# Antibody Fv substitutions against a YCII-related domain-containing protein

Target, a YCII-related domain-containing protein from Mycoplasmatota (possibly a single domain of it): MKTFIYQLKLDPRLYDNHAWTDEGKKAVECHYIRLKEDFEKGIIIHVGRTEDPTYDGFGIVVFNALSIEEAKAYMLDDPAVKGGQMTAKVFPYKQAFHQ

Starting Fv: VH: EVKLVESGEGLVKPGGSLKLSCAASGFTFSDYYMSWVRQTPEKRLDWVAYIRGAPGLSYYADTVKGRFTISRDNARNTLYLQMSSLKSEDTAMYYCTRHNVDDNQLVMDVWGTGTTVTVSS VL: DIVMTQSQKFMSTSVGDRVSVTCKASQNVNNYLAWYQQKSGQSPKVVIYSISNRFSGVPDRFTGSGSGTDFTLTISNVQSEDLAEYFCHQNYGTPRTFGGGTKLEIK

The predicted pose of the binder on its target:
């Protein structure tokens, strides 16, 4: 197992609350549920997001996978990525310090 | 040549159990998500389950959740489906499939030849 | 569950014709729409992915179109080897689901 991170960026248009659809809200809800369940299964090390109210904000998912290819497949299967609410990019990741 | 070959066909009674195997060759098995898809006698295709490269990370259709277990042995390049509490509606041709990881798609780009499961009294 | 509906169960055509197979999703699946071809006695194979991209080795007479909930597979200049059943498939949501299939027959 190797460690990876994928960084999530909210679509800039969705910083306007009026741009959200019910489908988009549901996709982000599914995104949250998937990450929570997979964290409880032990493959996700950490999930977080910035609390910056600007479009400079981002989320992260730190997780274990067998390869960059397998990690990319995990990122691409994210409901918020599939729904277009967020874009994402995956990188190999080194955990220097953690609790 | 990329190849998937299923085995484990059987005729079982309702409530019975059966384990299917799928031998993979020609690609780096652990890089790929794998699925089981079944085709009913009426020719409907039903996705059953998928598993990512890491052990214990599997997802199921509601109709099989709690009864079927998908697993893989990356050292042996083999995918499994353990079926229990079988019902007549589980009668189908079962296919092993590989998910493509290129360019934002996870389509099933390689299918096995299929293996038959028949559940009848 | 996202229901994929192919309202045409059978379609008849002639060699050289143009035929269109339709698929409707019960909700938006964005571009997570594929088409699978299954010839008699064979396992399915993917022909179109991401709505309109031909998979490797698929002839240019196969084209995919549509968006969101309404999708079409078009076969131009139909050949005898195109006799098959065609299934649409979404991998946007869980569970992943197939359409009921459309069987293409030659007159």
């Amino acid at each position: 197992m190797k460690t990876f991170i994928y960084q999530l960026k909210l679509d800039p248009r969705l910083y306007d609350n009026h741009a959200w659809t019910d489908e988009g809200k549901k996709a982000v809800e599914c995104h949250y549920i998937r990450l929570k369940e997979d964290f409880e299964k032990g493959i996700i090390i950490h999930v977080g997001r910035t609390e910056d109210p600007t479009y400079d904000g981002f989320g992260i998912v730190v997780f274990n996978a067998l390869s960059i290819e397998e990690a990319k497949a995990y990122m691409l299967d994210d409901p918020a990525v599939k729904g277009g609410q967020m874009t994402a990019k995956v990188f190999p990741y080194k955990q220097a310090f953690h609790q | 040549e990329v190849k998937l070959v299923e085995s484990g066909e059987g005729l079982v009674k309702p409530g019975g159990s059966l384990k299917l195997s799928c031998a993979a060759s020609g690609f780096t098995f652990s890089d790929y998500y794998m699925s089981w898809v079944r085709q009913t006698p009426e020719k409907r295709l039903d996705w059953v389950a998928y598993i990512r490269g890491a052990p214990g990370l599997s997802y199921y259709a509601d109709t099989v959740k709690g009864r079927f277990t998908i697993s893989r042995d990356n050292a042996r390049n083999t995918l499994y489906l353990q079926m229990s509490s079988l019902k007549s509606e589980d009668t189908a041709m079962y296919y092993c499939t590989r998910h493509n990881v290129d360019d934002n798609q996870l389509v099933m780009d390689v299918w096995g030849t299929g293996t038959t499961v028949t559940v009848s009294s | 569950d996202i229901v994929m509906t192919q309202s045409q169960k059978f379609m008849s055509t002639s060699v050289g014709d143009r035929v269109s197979v339709t698929c409707k999703a019960s909700q938006n699946v964005n571009n997570y729409l594929a088409w699978y071809q299954q010839k008699s006695g064979q396992s399915p194979k993917v022909v179109i992915y991401s709505i309109s991209n031909r998979f490797s080795g698929v002839p240019d007479r196969f084209t995919g179109s549509g968006s969101g909930t309404d999708f079409t597979l078009t076969i131009s200049n139909v050949q005898s080897e195109d006799l098959a059943e065609y299934f649409c498939h979404q991998n946007y949501g869980t569970p992943r689901t197939f359409g009921g299939g459309t069987k293409l027959e030659i007159k």

The site centers on a helical stretch of the target that presents acidic E69, E70 and D77 alongside the more hydrophobic A73, Y74 and L76. The heavy chain covers this stretch and reaches neighboring patches around target M1, D38 to I43, and N64 to S67. The light chain meets target K82 and G83.

Residues are numbered sequentially along each chain, not by an antibody convention. All structures and effects here are model-based predictions, untested by experiment. Each mutant is made from, and compared with, the baseline, meaning the best design up to that point.

## Heavy L57N/V101R

Heavy L57N/V101R likely disfavors complex formation by a wide margin, and the starting design remains the baseline. Heavy L57, in CDR-H2, rests against target K41 and I43, while heavy V101, in CDR-H3, only grazes target E69, K72, A73 and L76. The mutant has no reliable pose, so its contacts are unknown. Asparagine may give up useful hydrophobic contact, and arginine may sit poorly near target K72.

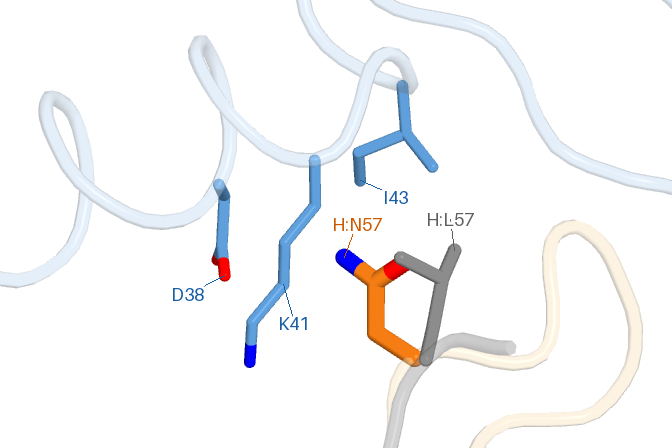
Heavy L57N is overlaid on the earlier pose near target D38, K41 and I43, with the old side chain gray, the new one orange and target residues blue. In every panel, a dashed line is a polar contact in that particular model; the description keeps to bonds found in a majority of the models.

## Heavy Y33L/Y59R

With heavy Y33L/Y59R, affinity for the target will probably increase greatly, and this mutant becomes the baseline. In CDR-H2, heavy Y59 hydrogen-bonds to target D38; R59 makes a salt bridge there instead, despite the nearby positive charges of target R34 and K41. In CDR-H1, heavy Y33 touches target A73 and hydrogen-bonds to the backbone of target Y74, whereas L33 keeps no persistent contact. Heavy P55 also gains contact with target M1, and heavy L57 leaves target K41.

The salt bridge is an attractive explanation, but the smaller residue at heavy 33 could also let the loops settle differently. Neither substitution can be credited alone.

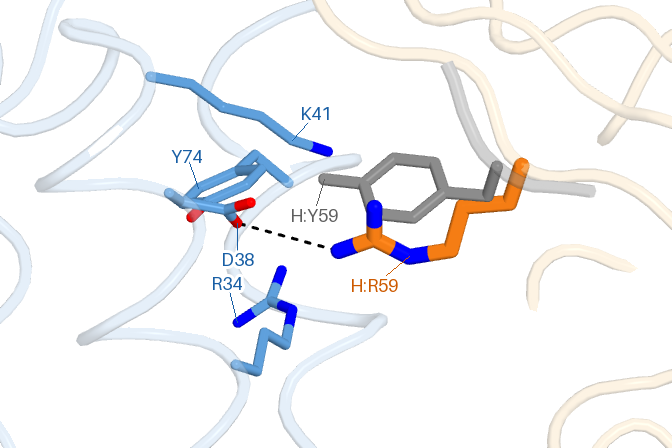
Heavy Y59R is shown with target R34, D38, K41 and Y74.

## Heavy R52D/light Y32E

Heavy R52D/light Y32E, placed in the baseline, shifts predicted binding very unfavorably and is dropped. Heavy R52, in CDR-H2, forms a salt bridge with target E70, hydrogen-bonds to the backbone of target N64 and lies against target Y74. Light Y32, in CDR-L1, leans on target K82. No dependable pose emerges for the mutant. Aspartate would put a negative charge near target E70, and any attraction between light E32 and target K82 appears insufficient to rescue the pair.

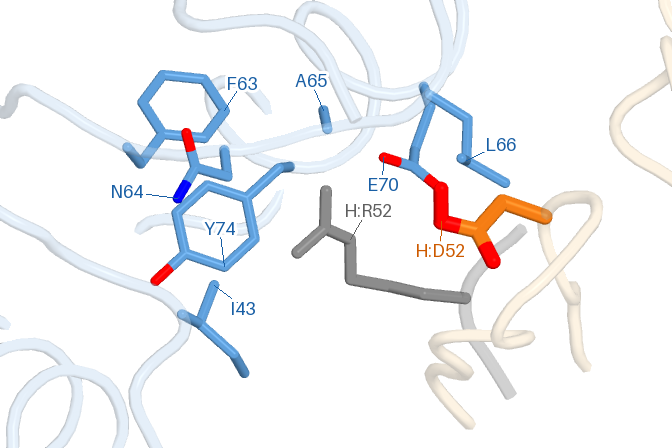
Heavy R52D is shown with target residues including N64, E70 and Y74.

## Heavy G56L/light Y32Q

Computationally, the Fv carrying heavy G56L/light Y32Q binds less well than the baseline, which stays in place. Heavy G56, in CDR-H2, just brushes target K41 and I43, and leucine finds no stable contact. Light Q32 preserves the tyrosine's contact with target K82.

Heavy P55 gains target I43 and N64, and the light Y92 backbone bonds to target K82. However, the backbones of heavy G53 and A54 lose their hydrogen bonds to target E70, and heavy N104 leaves target L76. Replacing glycine may reshape CDR-H2 at a net cost.

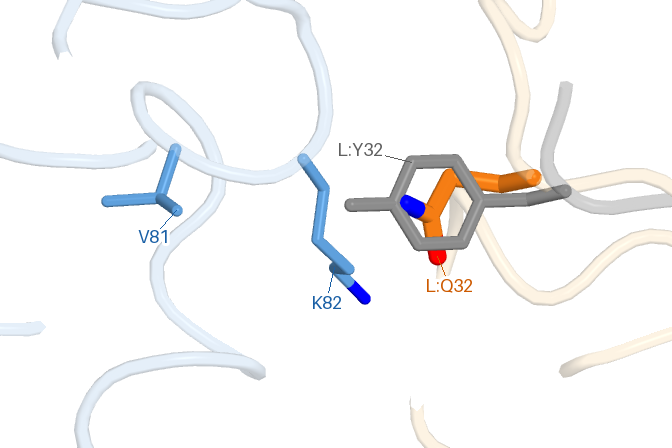
Light Y32Q is shown with target V81 and K82.

## Heavy G56K/light N30D

For the heavy G56K/light N30D mutant, binding probably deteriorates sharply, so the baseline stands. Light N30, in CDR-L1, hydrogen-bonds to the backbone of target K82 and G83. The mutant cannot be placed with confidence, but aspartate lacks the amide's hydrogen-bond donor, and lysine at heavy 56 could be repelled by target K41. As with leucine, losing the flexibility of heavy G56 may also matter.

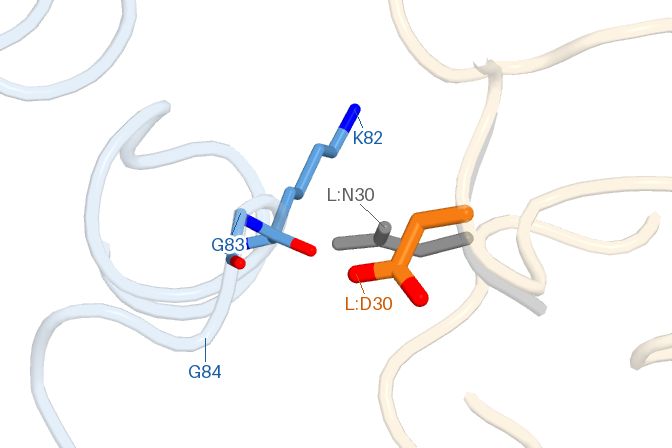
Light N30D is overlaid on the earlier pose beside target K82, G83 and G84.

## Heavy R52H/R59H

Heavy R52H/R59H likely disfavors complex formation strongly and is not kept. Heavy H52 still touches target Y74, but loses the salt bridge to target E70 and the bond to target N64. Heavy H59 gives up target D38 without finding another partner. Heavy A54 also loses target M1 and L66, and heavy P55 loses M1. Shorter and mostly neutral, histidine seems unable to supply the reach and charge these arginines bring to the target's acids.

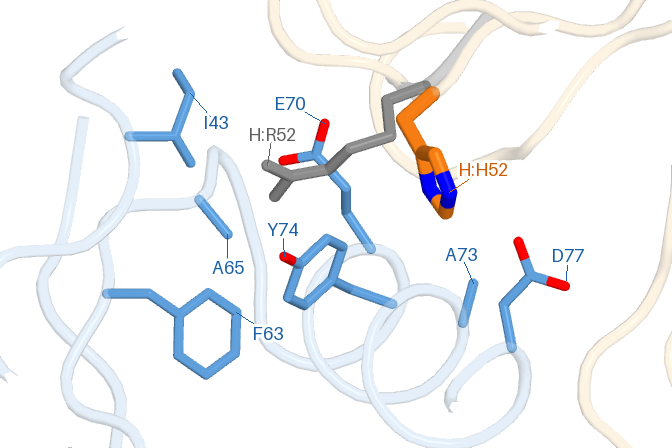
Heavy R52H is shown with target residues including E70, A73 and Y74.

## Heavy D31Y/light R96Y

With heavy D31Y/light R96Y, affinity will probably decrease, leaving the baseline unchanged. Heavy D31, in CDR-H1, hydrogen-bonds to target S67 while sitting near the like-charged target E69. Tyrosine touches both but loses the hydrogen bond. Light R96, in CDR-L3, forms a salt bridge with target D77 close to target K82, and Y96 hydrogen-bonds to both instead. Removing these like-charge pairings apparently does not repay the loss of the original polar interactions.

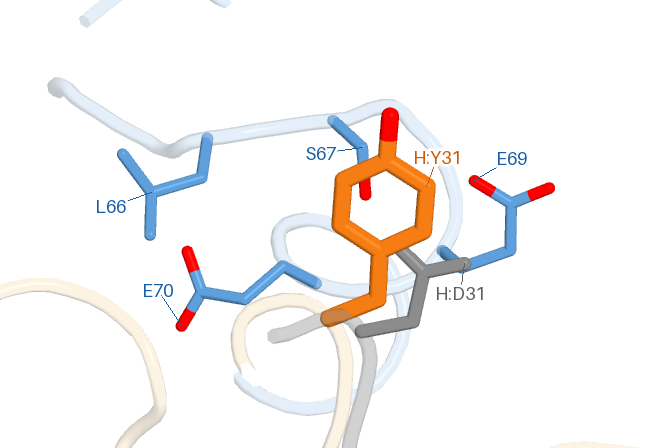
Heavy D31Y is shown with target L66, S67, E69 and E70.

## Heavy L106N/light N30K

Introducing heavy L106N/light N30K moves predicted binding far below the baseline, and the pair is discarded. Heavy L106, in CDR-H3, lies against target A73, L76 and D77; asparagine holds none of these contacts. Light K30 reaches a new salt bridge with target E23 and still touches target G83, but forfeits the hydrogen bonds to the target backbone. An added ion pair seems poor compensation for hydrophobic packing and backbone recognition together.

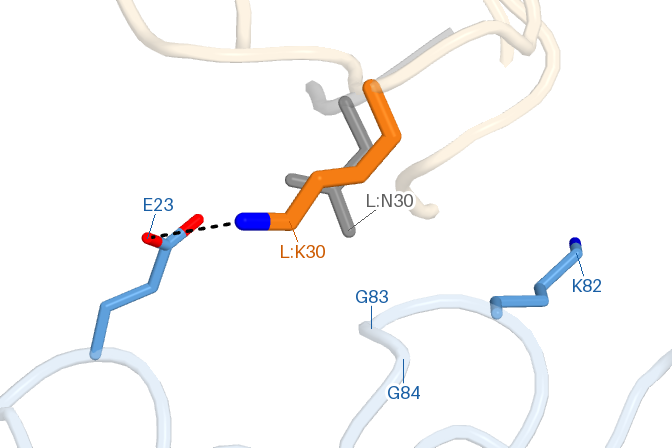
Light N30K is shown with target E23, K82, G83 and G84.

## Heavy R52T/A54S

The Fv carrying heavy R52T/A54S is computed to bind far less favorably than the baseline, which is retained. Heavy A54, in CDR-H2, nestles against target M1 and L66 while its backbone bonds to target E70. The mutant yields no trustworthy pose. Threonine cannot reproduce the arginine's salt bridge, and serine adds polarity at a hydrophobic contact, so either could contribute.

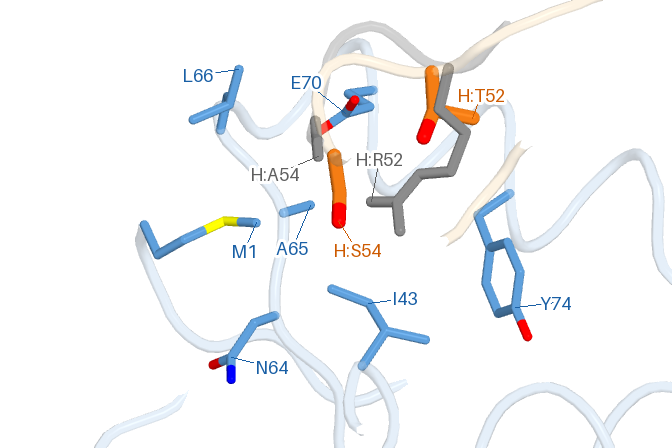
Heavy R52T/A54S is shown with target residues including M1, N64, L66, E70 and Y74.

## Heavy D31Y/Y50E

For the heavy D31Y/Y50E mutant, binding probably deteriorates markedly, and the baseline holds. Heavy Y31 again loses the hydrogen bond to target S67, this time touching only that residue. Heavy Y50, in CDR-H2, hydrogen-bonds to target D77, whereas E50 confronts it with a like charge. Heavy R59 switches its salt bridge from target D38 to D77, and heavy A54 leaves target L66. The larger decline than in the earlier D31Y mutant suggests that an acid beside target D77 is costly, though neither mutant isolates a substitution.

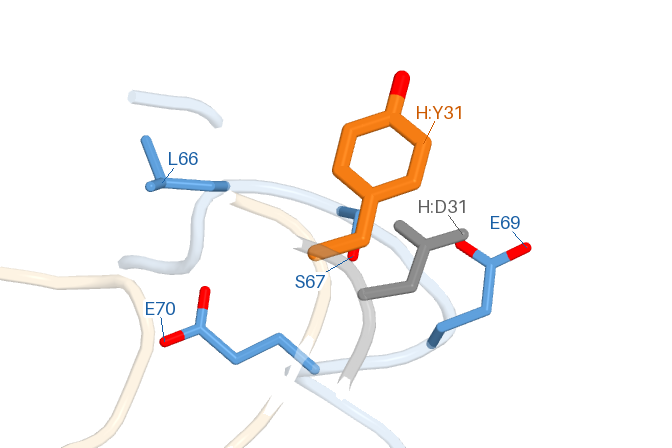
Heavy D31Y is shown in this mutant with target L66, S67, E69 and E70.

## Heavy V101I/N104D

Heavy V101I/N104D likely favors complex formation and becomes the baseline. Both positions lie in CDR-H3. By this stage, heavy V101 touches target A73 and bonds through its backbone to target K72; isoleucine keeps that bond but contacts target E69 instead. Heavy D104 retains the asparagine's contact with target L76, though not its hydrogen bond to target K72. Extra hydrophobic surface and a negative charge near that lysine could both help, but the contacts alone do not clearly explain the gain.

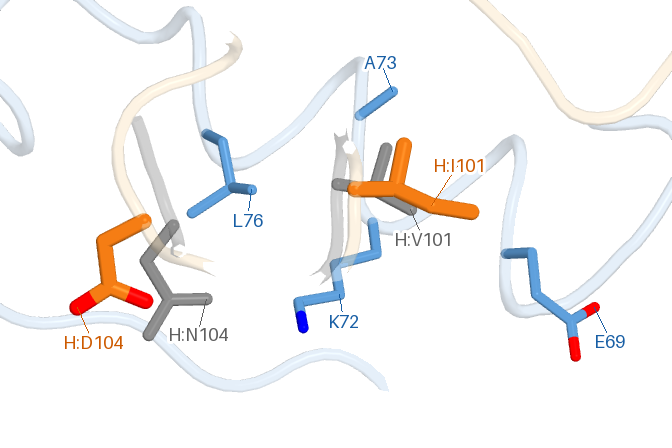
Heavy V101I/N104D is shown with target E69, K72, A73 and L76.

## Heavy R52Q/light N91R

With heavy R52Q/light N91R, affinity will probably fall steeply, so neither substitution is carried forward. Heavy Q52 lies against target E70 and Y74 without the salt bridge or the bond to target N64. In CDR-L3, light R91 keeps the asparagine's backbone hydrogen bond to target K82 but brings a positive charge close to it. The light Y92 backbone gains a bond to that lysine, while heavy D31, A54 and I101 lose interactions with target E69, L66 and K72, respectively. Touching target E70 is apparently no substitute for pairing with its charge, and the new repulsion may add to the loss.

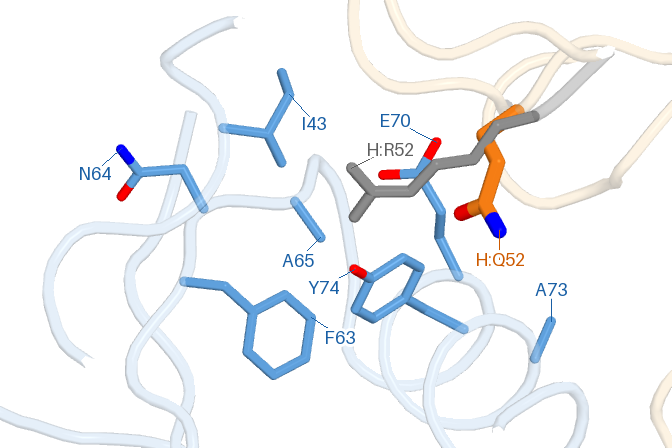
Heavy R52Q is shown with target residues including N64, E70 and Y74.

## Heavy Y32H/D102E

Heavy Y32H/D102E, placed in the baseline, shifts predicted binding favorably and is adopted. Heavy position 32, in CDR-H1, has no lasting target contact as either residue. Heavy D102, in CDR-H3, skims target K72, and E102 makes no consistent contact. The differences appear nearby: heavy I101 gains packing against target K72 and L76 while losing target E69 and its backbone bond to K72, and heavy L106 leaves target L76. The benefit may come indirectly from repositioning CDR-H3.

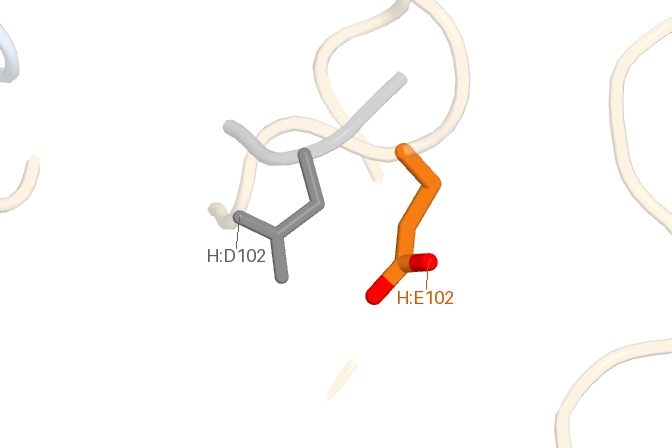
Heavy D102E is shown, with no target residue close enough to draw.

## Heavy Y50N/light Y92Q

In the model, the Fv carrying heavy Y50N/light Y92Q binds less favorably than the baseline and is set aside. Heavy N50 loses the hydrogen bond to target D77, probably because it is too short. In CDR-L3, light Y92 covers target K82 and G83, and glutamine trades that packing for a bond to the K82 backbone. Heavy L57 gains target D38 and K41, but heavy G53 and A54 lose their bonds to target E70, and light N30 loses its bond to target G83. The tyrosines may help hold neighboring residues in register.

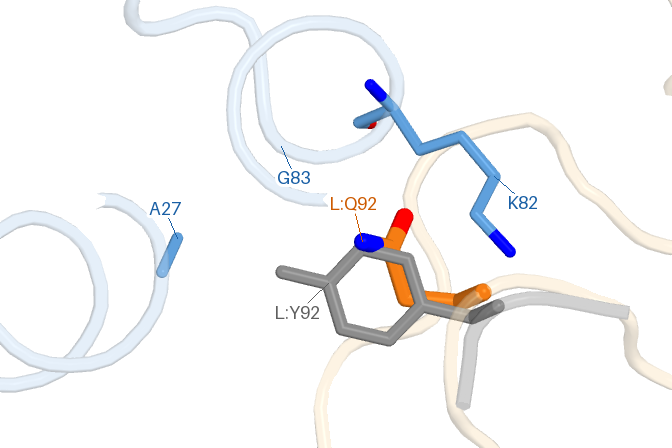
Light Y92Q is shown with target A27, K82 and G83.

## Heavy S30T/L106W

For the heavy S30T/L106W mutant, binding probably deteriorates substantially, and the baseline is kept. Heavy S30, in CDR-H1, only skirts target L66 and E70, while threonine settles against L66. Heavy W106 touches target A73, as leucine does. These contacts do not explain the decline, although tryptophan may be too bulky for this position.

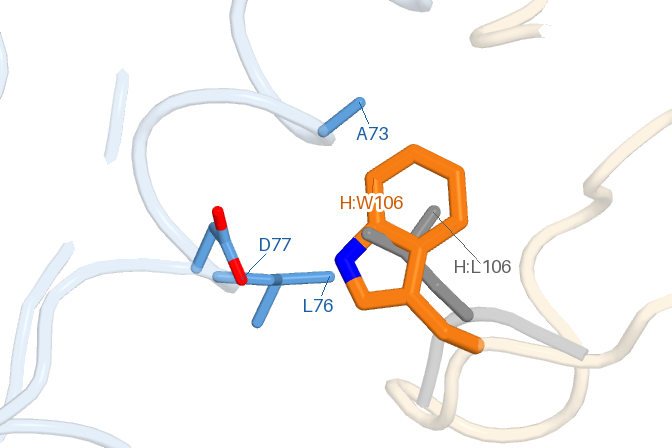
Heavy L106W is shown with target A73, L76 and D77.

## The resulting design

The best design carries heavy Y32H/Y33L/Y59R/V101I/D102E/N104D with the light chain unchanged. It is predicted to bind far better than the starting Fv, with a confidently modelled interface in which heavy D104 forms a salt bridge with target K72.

Final Fv: VH: EVKLVESGEGLVKPGGSLKLSCAASGFTFSDHLMSWVRQTPEKRLDWVAYIRGAPGLSRYADTVKGRFTISRDNARNTLYLQMSSLKSEDTAMYYCTRHNIEDDQLVMDVWGTGTTVTVSS VL: DIVMTQSQKFMSTSVGDRVSVTCKASQNVNNYLAWYQQKSGQSPKVVIYSISNRFSGVPDRFTGSGSGTDFTLTISNVQSEDLAEYFCHQNYGTPRTFGGGTKLEIK

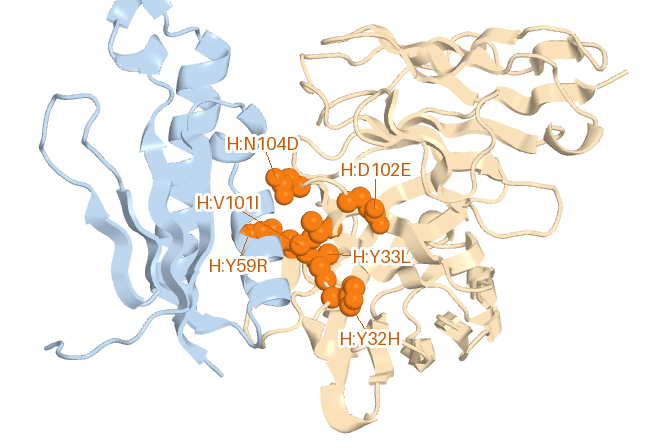
The final complex shows the target in pale blue and the binder in pale orange, with side chains that differ from the start as orange spheres.

## What this target wants

Because substitutions come in pairs, preferences at single positions are inferences. The predictions most consistently favor arginine at heavy 52, where it engages target E70, N64 and Y74 at once; every mutant replacing it fares far worse. They also favor long, positive side chains at heavy 59 and light 96 for target D38 and D77, with tyrosine at heavy 50 bonding to D77. Keeping heavy G53, A54 and G56 appears to preserve the loop shape that bonds to target E70, and aspartate at heavy 31 suits target S67.

Around target K72, A73 and L76, the predictions favor medium-sized aliphatic residues at heavy 101 and 106, with an acid at heavy 104. At target K82 and G83, they favor asparagine at light 30, the backbone bond from light 91, and tyrosines at light 32 and 92.

The predictions argue against acids facing target E70 or D77, charges at light 30, added positive charge at light 91, and polar or very bulky residues at heavy 106. Nearby like charges need not be removed at the expense of an existing hydrogen bond or salt bridge.